A nanobody against a Streptomyces ABM domain protein

The surface this nanobody covers on its target, an ABM domain-containing protein from Streptomyces, has two parts: a helical stretch presenting alanine and proline, and an adjoining strand rich in glutamate. Every structure and effect described here comes from comparing computed models, and none is measured.

The target sequence: MEEHFVWVTTRRLRPGTLEEFERAWRPATYPQGLLRSYAYWSDDGQEVTGVSFWTSREACDAWRGSEPEAQRRAAMAPYVVEEREGFYRGRELAAPQR

The starting nanobody: EVQLVESGGGLVQPGGSLTLSCAASGFSFKTSFMAWYRQAPGKKRELVAGIGKRNVAVYADSVKGRFTISRDNAKNSVYLQMNSLRAEDTAVYYCAAREPIDDDNIRKFYWGQGTLVTVSS

This is the structural model for those sequences.
């Protein structure tokens, strides 16, 4: 089975701050080793989940410890009440045919 | 019941100095990352300085060499020494805390109500 390293973050936002948060959250550049990323948000816009697929744990860890990522976290912080994160192995499942 | 109470704001002339204090309660202060943010009218809230549990400090480029953050774990307090103040430093300054991740895999953020610093002739 082909697997990738997956980093998942879930953040609960201060009400009414989704637009501000999204601007702080959007990366300026794509880090080396990032394969794909997805963003999901709740219907009321108060919870955001980011899912990123990486070539390796080492690539993800290097990004997570980088200065650009630290600056991004500092910019997001005013809009965040709490966050969770998780690390997984994952793969894309087959999509239904239409 | 988490409280972050800022004090020390006020009116000061350009080139002057001011010390901000933040008294914390209701969470594990000594294990938390503590920070000062500021927000000028019409601007977004931005990081000014932060300090981790091992006393490693970080600063925004605009304040490096002029501001010093420190913490006193015995008093559950964090401080911002502001020297060589400029008109551009005028803002509401907020104390902030980021707890380490807990047993439920959750990291929480706390904010004070802010203290106004005005740098004016």
């Amino acid at each position: 089975m082909e697997e990738h390293f997956v980093w998942v973050t879930t953040r609960r936002l201060r009400p009414g701050t989704l637009e501000e948060f999204e601007r702080a959250w959007r990366p300026a550049t794509y880090p080396q080793g990032l394969l794909r990323s997805y963003a999901y948000w709740s219907d009321d816009g108060q919870e955001v989940t980011g899912v990123s697929f990486w070539t390796s744990r080492e690539a993800c860890d290097a990004w997570r410890g980088s200065e650009p990522e630290a600056q991004r976290r500092a910019a997001m912080a005013p809009y965040v009440v709490e966050e969770r994160e998780g690390f997984y192995r994952g793969r894309e499942l087959a999509a239904p045919q239409r | 019941e988490v409280q972050l109470v800022e004090s020390g704001g006020g009116l000061v002339q350009p080139g002057g100095s001011l010390t901000l204090s933040c008294a914390a309660s209701g969470f594990s202060f000594k294990t938390s990352f503590m920070a000062w943010y500021r927000q000028a009218p019409g601007k977004k809230r931005e990081l000014v300085a932060g300090i981790g549990k091992r006393n490693v400090a970080v600063y925004a480029d605009s304040v490096k060499g002029r501001f010093t953050i420190s913490r006193d774990n015995a008093k559950n307090s964090v401080y911002l020494q502001m020297n060589s103040l400029r008109a551009e430093d005028t803002a509401v300054y907020y104390c902030a805390a980021r707890e380490p991740i807990d047993d439920d895999n959750i990291r929480k953020f706390y904010w004070g109500q802010g203290t106004l610093v005005t740098v004016s002739s």

Numbering runs sequentially along each chain and follows no antibody scheme. At the start, the binder's framework residues Y37, R45, L47 and W111 cover the patch formed by target A74, A77 and P78, with Y37 hydrogen bonding to the A74 backbone. CDR3 lies along the strand. Binder N105 bonds to the backbone of target E85, and I106 rests against target E82 and R84. Binder R107 pairs its backbone with target E83 and forms salt bridges to E83 and E85. Binder F109 pairs its backbone with target V81 and lies across A77 and V80 through E83. This design is the first baseline, the best design so far, from which each variant is made and against which it is judged.

Predicted binding for the G52→Y/V58→L/F109→Y variant is about level with the baseline, so it is not kept. Binder Y109 retains the backbone pairing with target V81 and adds a hydrogen bond to E83, but gives up packing against V81 and E82. In CDR2, Y52 and L58 only graze the target helix around A70. Binder R98 also settles against target R73, and binder I101 against target E85, with no net benefit.

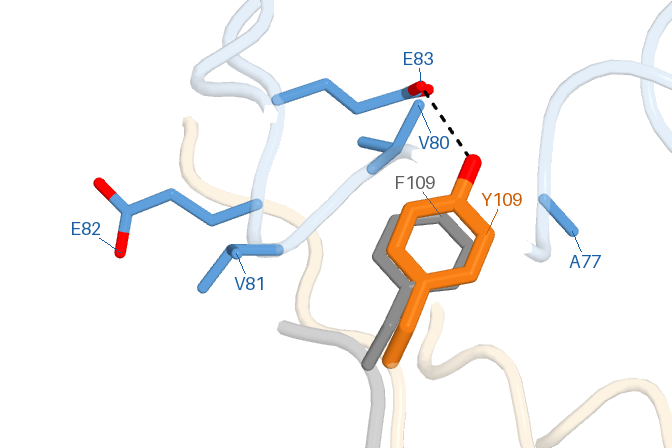
Binder F109→Y beside target A77 and V80 through E83, with the old side chain gray, the new one orange and target residues blue. Each close-up shows one of several predicted models, with close polar atoms joined by dashes; a bond that most other predictions lack is treated as absent in the text.

The model estimates that I106→H/R107→K/K108→W greatly diminishes binding. It finds no reliable placement for the binder, so the new contacts are unknown. Binder K108 was only brushing the target, so the likelier costs are I106's packing against target E82 and R84 and R107's salt bridges, although the bulky tryptophan could also interfere.

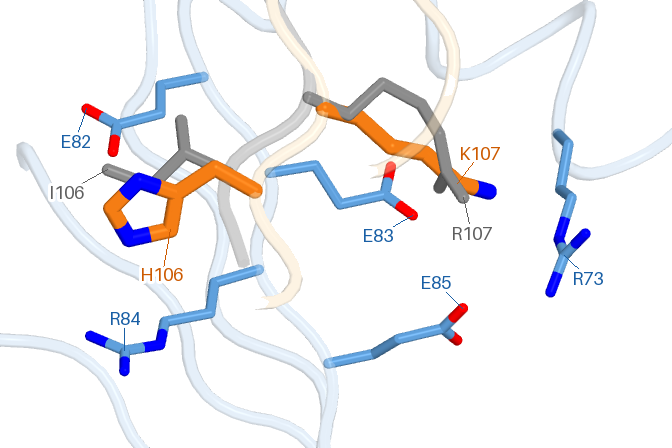
Binder R107→K and I106→H with target R73 and E82 through E85.

With I101→N/N105→Q/F109→L, the binder is expected to grip the target far less well, and its position becomes uncertain. Leucine remains hydrophobic but lacks the broad ring that spanned target A77 and the strand. That is a plausible cause, though it cannot be separated from the two mutations near target E85.

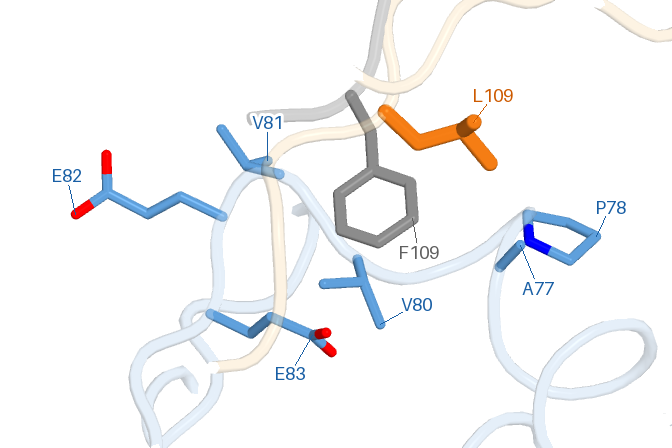
Binder F109→L, laid onto the baseline pose, with target A77, P78 and V80 through E83.

N105→L/I106→Y/K108→N likely makes a much poorer binder than the baseline, by prediction. No dependable complex emerges. Leucine has no side-chain amide to offer the backbone of target E85, and tyrosine may be too large for the place isoleucine occupies between target E82 and R84.

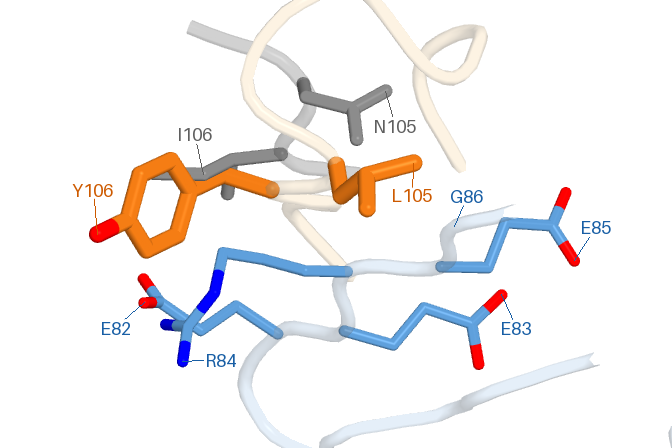
Binder N105→L and I106→Y, laid onto the baseline pose, with target E82 through G86.

Computed binding for the N105→D/I106→N/R107→L variant falls far below the baseline. There is no trustworthy structure to inspect, but the charges suggest a reason. The binder loses the arginine that bridged target E83 and E85 and brings a carboxylate toward that acidic strand, while also giving up the hydrophobic side chain at 106.

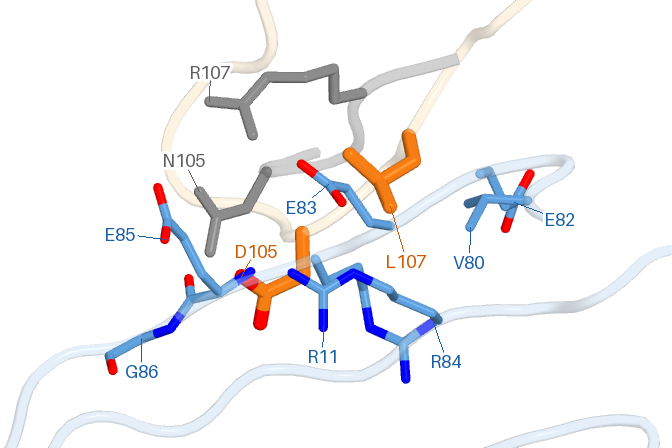
Binder R107→L and N105→D, laid onto the baseline pose, with target R11, V80 and E82 through G86.

The model estimates that N105→H/I106→Y/F109→N sharply weakens binding, and it cannot seat the binder with any certainty. A small, polar asparagine is probably a poor substitute for a ring lying on target A77 and V80. Binder Y106 again appears in a large loss, again alongside other mutations.

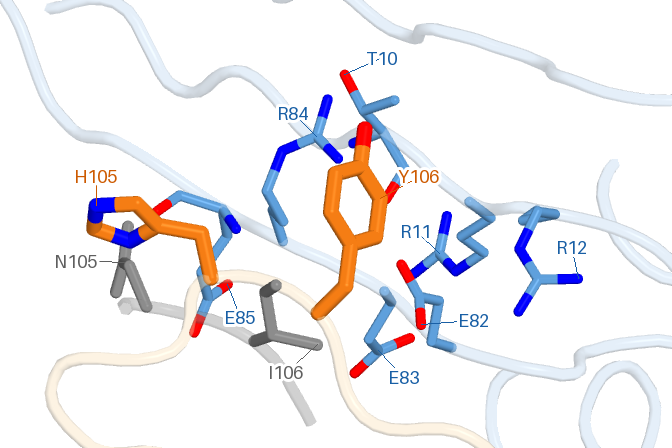
Binder I106→Y and N105→H, laid onto the baseline pose, with target T10 through R12 and E82 through E85.

With R54→D/K108→R/F109→Y, the binder is predicted to grip better, and this becomes the baseline. Where binder K108 only skimmed the strand, R108 makes a salt bridge with target E82. Binder Y109 keeps most of the ring's packing and hydrogen bonds to target E83, while position 54 has no lasting contact before or after. Since Y109 was earlier part of a neutral variant, the salt bridge is an attractive explanation, but no mutation is isolated.

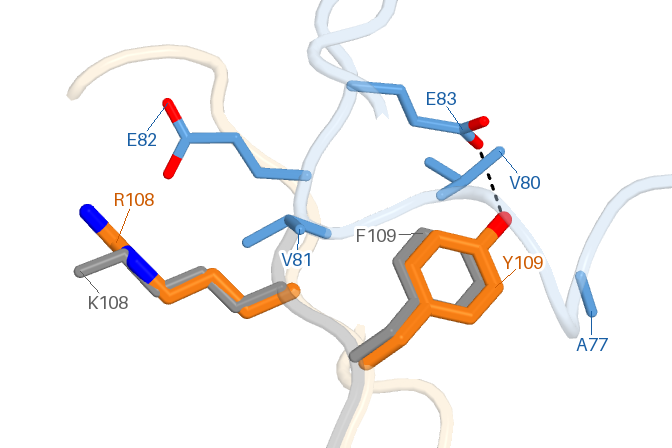
Binder F109→Y and K108→R with target A77 and V80 through E83.

R98→H/N105→G/Y109→V is modelled as a poorer binder than the baseline. Binder H98 eases the close approach of like charges at target R73, and G105 pairs its backbone with target E85, but the short V109 loses all the tyrosine's steady contacts. The binder shifts, bringing its F33 onto target A70 and A74 and its K44 onto target E20. Target E82 loses both the I106 packing and the R108 salt bridge, suggesting that the ring helps hold CDR3 in place.

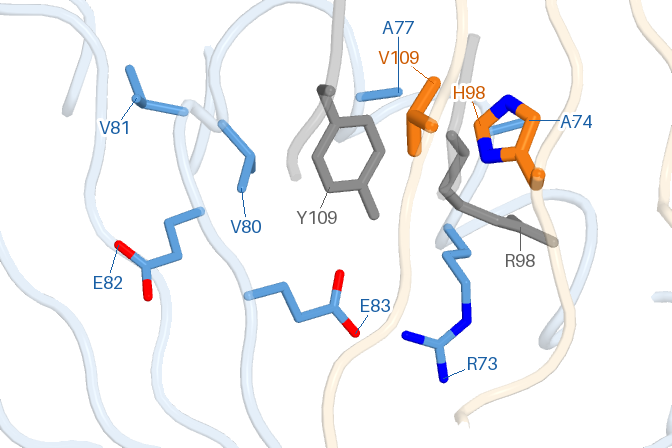
Binder Y109→V and R98→H with target R73, A74, A77 and V80 through E83.

Predicted binding for the N105→D/R107→M/Y109→W variant is far lower than for the baseline, with no well-defined docking. Once more an aspartate arrives near target E85 as the bridging arginine leaves. Tryptophan may also be too big for the tyrosine's site; at least, an aromatic residue at binder 109 is not sufficient here.

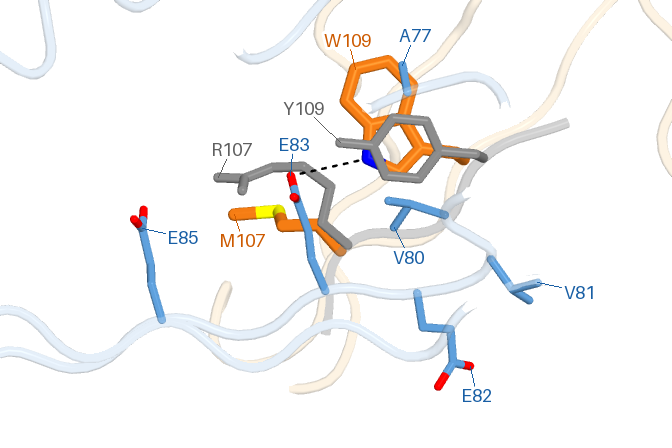
Binder Y109→W and R107→M with target A77, V80 through E83, and E85.

The model estimates that I101→N/D104→Q/R107→N diminishes binding. Binder N107 keeps the backbone pairing and hydrogen bonds to target E83, but cannot form the salt bridges. Binder N101 loses the isoleucine's contact with target E85, and Q104 stays clear of the target. Binder N105 gains a backbone bond and packing at E85, apparently too little to compensate.

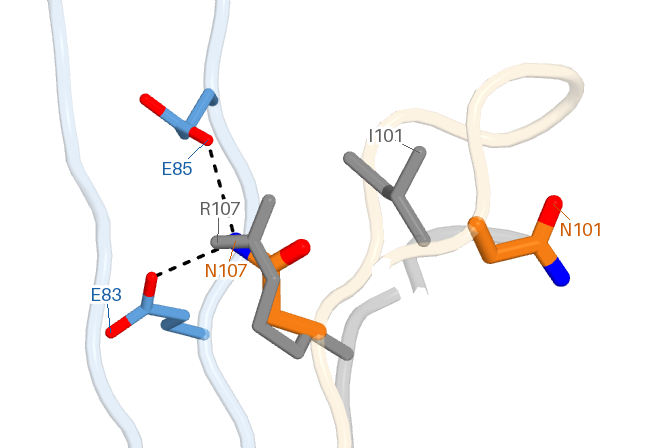
Binder R107→N and I101→N with target E83 and E85.

With R98→G/N105→R/R107→Y, the expected grip is about the same, and the baseline stands. Binder Y107 retains only the backbone pairing with target E83, so the salt bridges at this position are not indispensable. Their loss may be offset elsewhere: G98 removes a positive charge beside target R73, R105 pairs its backbone with target E85, and binder R108 gains packing against target E82.

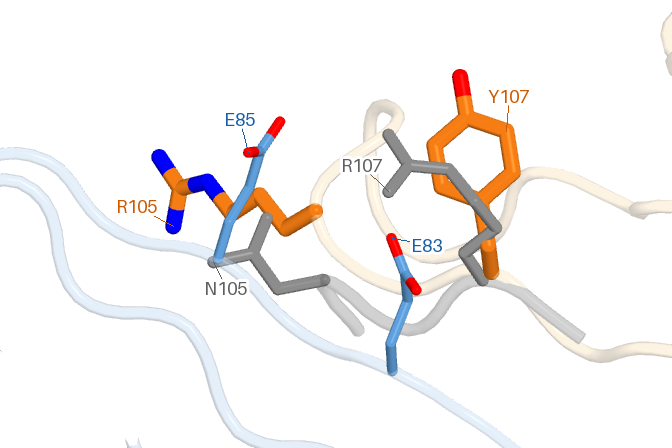
Binder R107→Y and N105→R with target E83 and E85.

F29→V/S32→N/D104→E is predicted to give a much poorer binder, one with no reliable bound position. None of the original residues holds a steady contact with the target, so the contacts do not explain this. Binder F29 may support the fold of CDR1, but that is conjecture.

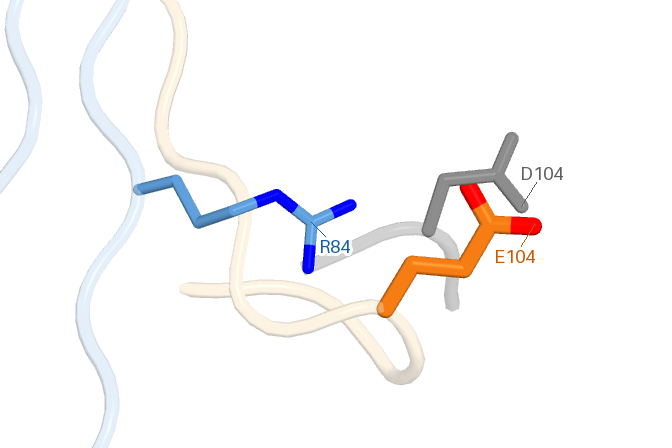
Binder D104→E with target R84.

Computed binding for the G52→Y/V58→L/R98→V variant is higher, making it the new baseline. None of the new side chains engages the target consistently, but V98 removes the like charge next to target R73. Binder N105 gains backbone pairing with target E85, and R108 now lies against target E82. The two CDR2 mutations were earlier part of a neutral variant, which points toward relief of repulsion, though the backgrounds differ.

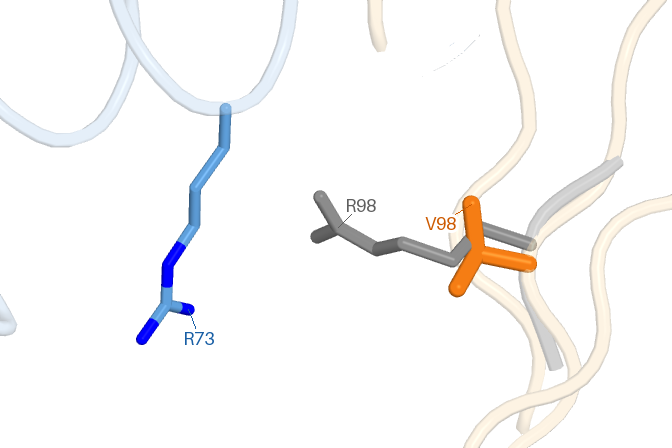
Binder R98→V with target R73.

The model estimates that V56→S/I101→Y/D103→R reduces binding. Binder Y101 reaches the strand where I101 no longer did, lying across target E83 through E85 and hydrogen bonding to E83, while S56 and R103 make no lasting contact. However, binder R107 loses its salt bridge to target E85, and R108 its packing against E82. The new ring may gain its contacts at its neighbours' expense.

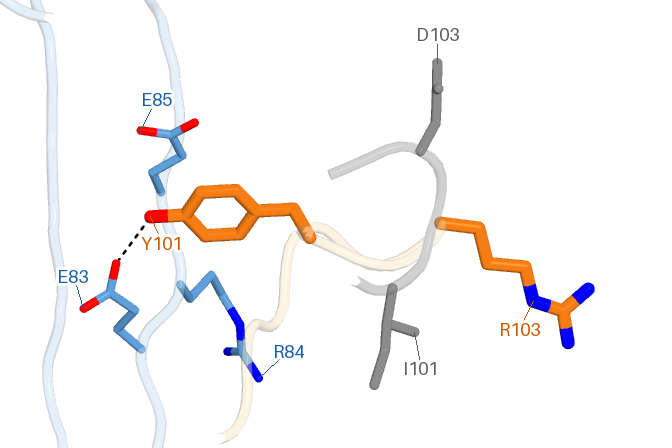
Binder I101→Y and D103→R, with the old binder laid onto the new pose, beside target E83, R84 and E85.

With V56→S/D104→E/N105→R, the binder is expected to hold the target better, and all three mutations join the baseline. Their own contacts hardly change: S56 stays off the target, E104 grazes target E85, and R105 keeps the backbone pairing with it. The visible gain is at binder L58, now seated against target E67, A70 and Q71. Arginine at 105 may also suit the acidic strand, although it forms no salt bridge.

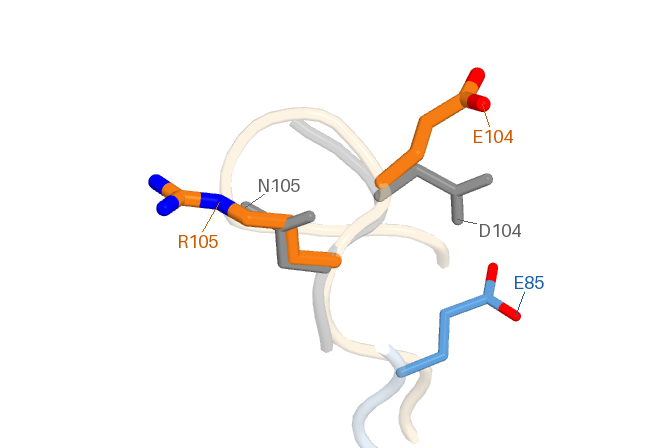
Binder N105→R and D104→E with target E85.

A57→L/I101→Y/R105→N is modelled as a weaker binder than the baseline. Binder Y101 again lies across target E83 through E85, and again R107 loses its bridge to E85, though it also escapes the like charge of target R64. Binder N105 loses the backbone pairing, L57 contacts nothing steadily, and L58 leaves target E67. The repetition strengthens the suspicion that a ring at binder 101 competes with R107.

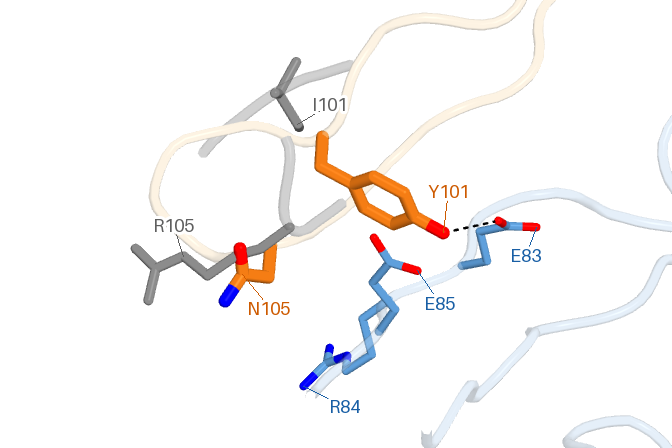
Binder R105→N and I101→Y with target E83, R84 and E85.

Predicted binding for the F29→V/P100→Y/R105→N variant is lower than for the baseline. Binder N105 keeps the backbone bond to target E85, and positions 29 and 100 remain off the interface, yet L58 loses contact with target A70 and Q71. The effect looks indirect, perhaps through loop shape, and the contacts do not identify the mutation responsible.

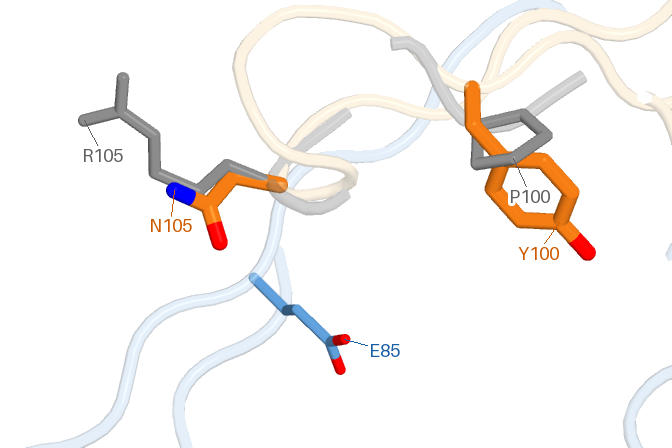
Binder R105→N and P100→Y with target E85.

The model estimates that I106→Q/R108→K/Y109→L greatly weakens binding. Binder Q106 preserves the isoleucine's packing and adds a hydrogen bond to target E82, but K108 touches E82 without a salt bridge. Binder L109 still covers target A77, V80 and V81 but no longer reaches E83, and L58 comes off the helix. The shorter side chains at 108 and 109 seem the likelier causes.

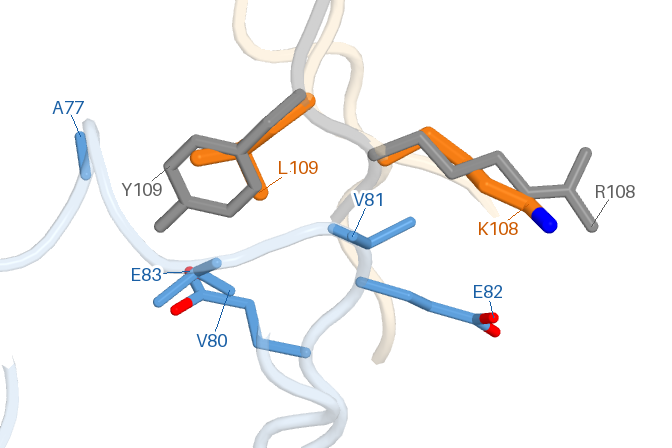
Binder Y109→L and R108→K with target A77 and V80 through E83.

The best design overall is therefore the baseline carrying G52→Y/R54→D/V56→S/V58→L/R98→V/D104→E/N105→R/K108→R/F109→Y. It is predicted to bind far better than the starting nanobody, and its interface is modelled with confidence.

Its sequence: EVQLVESGGGLVQPGGSLTLSCAASGFSFKTSFMAWYRQAPGKKRELVAGIYKDNSALYADSVKGRFTISRDNAKNSVYLQMNSLRAEDTAVYYCAAVEPIDDERIRRYYWGQGTLVTVSS

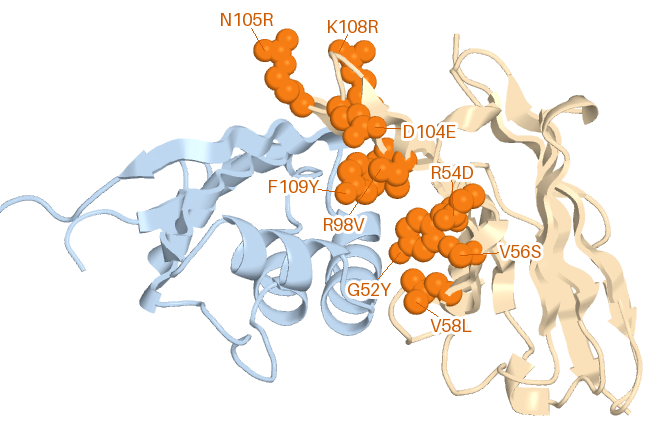
The whole final complex, with the target pale blue, the binder pale orange and side chains that differ from the start as orange spheres.

For this target, the predictions favor a CDR3 whose backbone at 105, 107 and 109 pairs with target E85, E83 and V81. They favor tyrosine or phenylalanine at binder 109 to span helix and strand, arginine at 108 to bridge target E82, and isoleucine at 106 against target E82 and R84. Arginine also suits binder 105 and 107, though tyrosine at 107 is tolerated in one combination. On the helical side, the favored design keeps framework Y37, R45, L47 and W111 over target A74, A77 and P78, sets L58 against target E67, A70 and Q71, bonds its Y59 backbone to Q71, and has uncharged valine at 98 in place of the arginine near target R73.

The predictions argue against smaller, nonaromatic residues at binder 109, aspartate at 105 combined with loss of R107, tyrosine at 101 and valine in place of F29. Because the mutations always come in groups, each of these preferences is an inference. Together they suggest judging a new contact by what it does to the rest of the interface, especially the pairing and salt bridges along the acidic strand.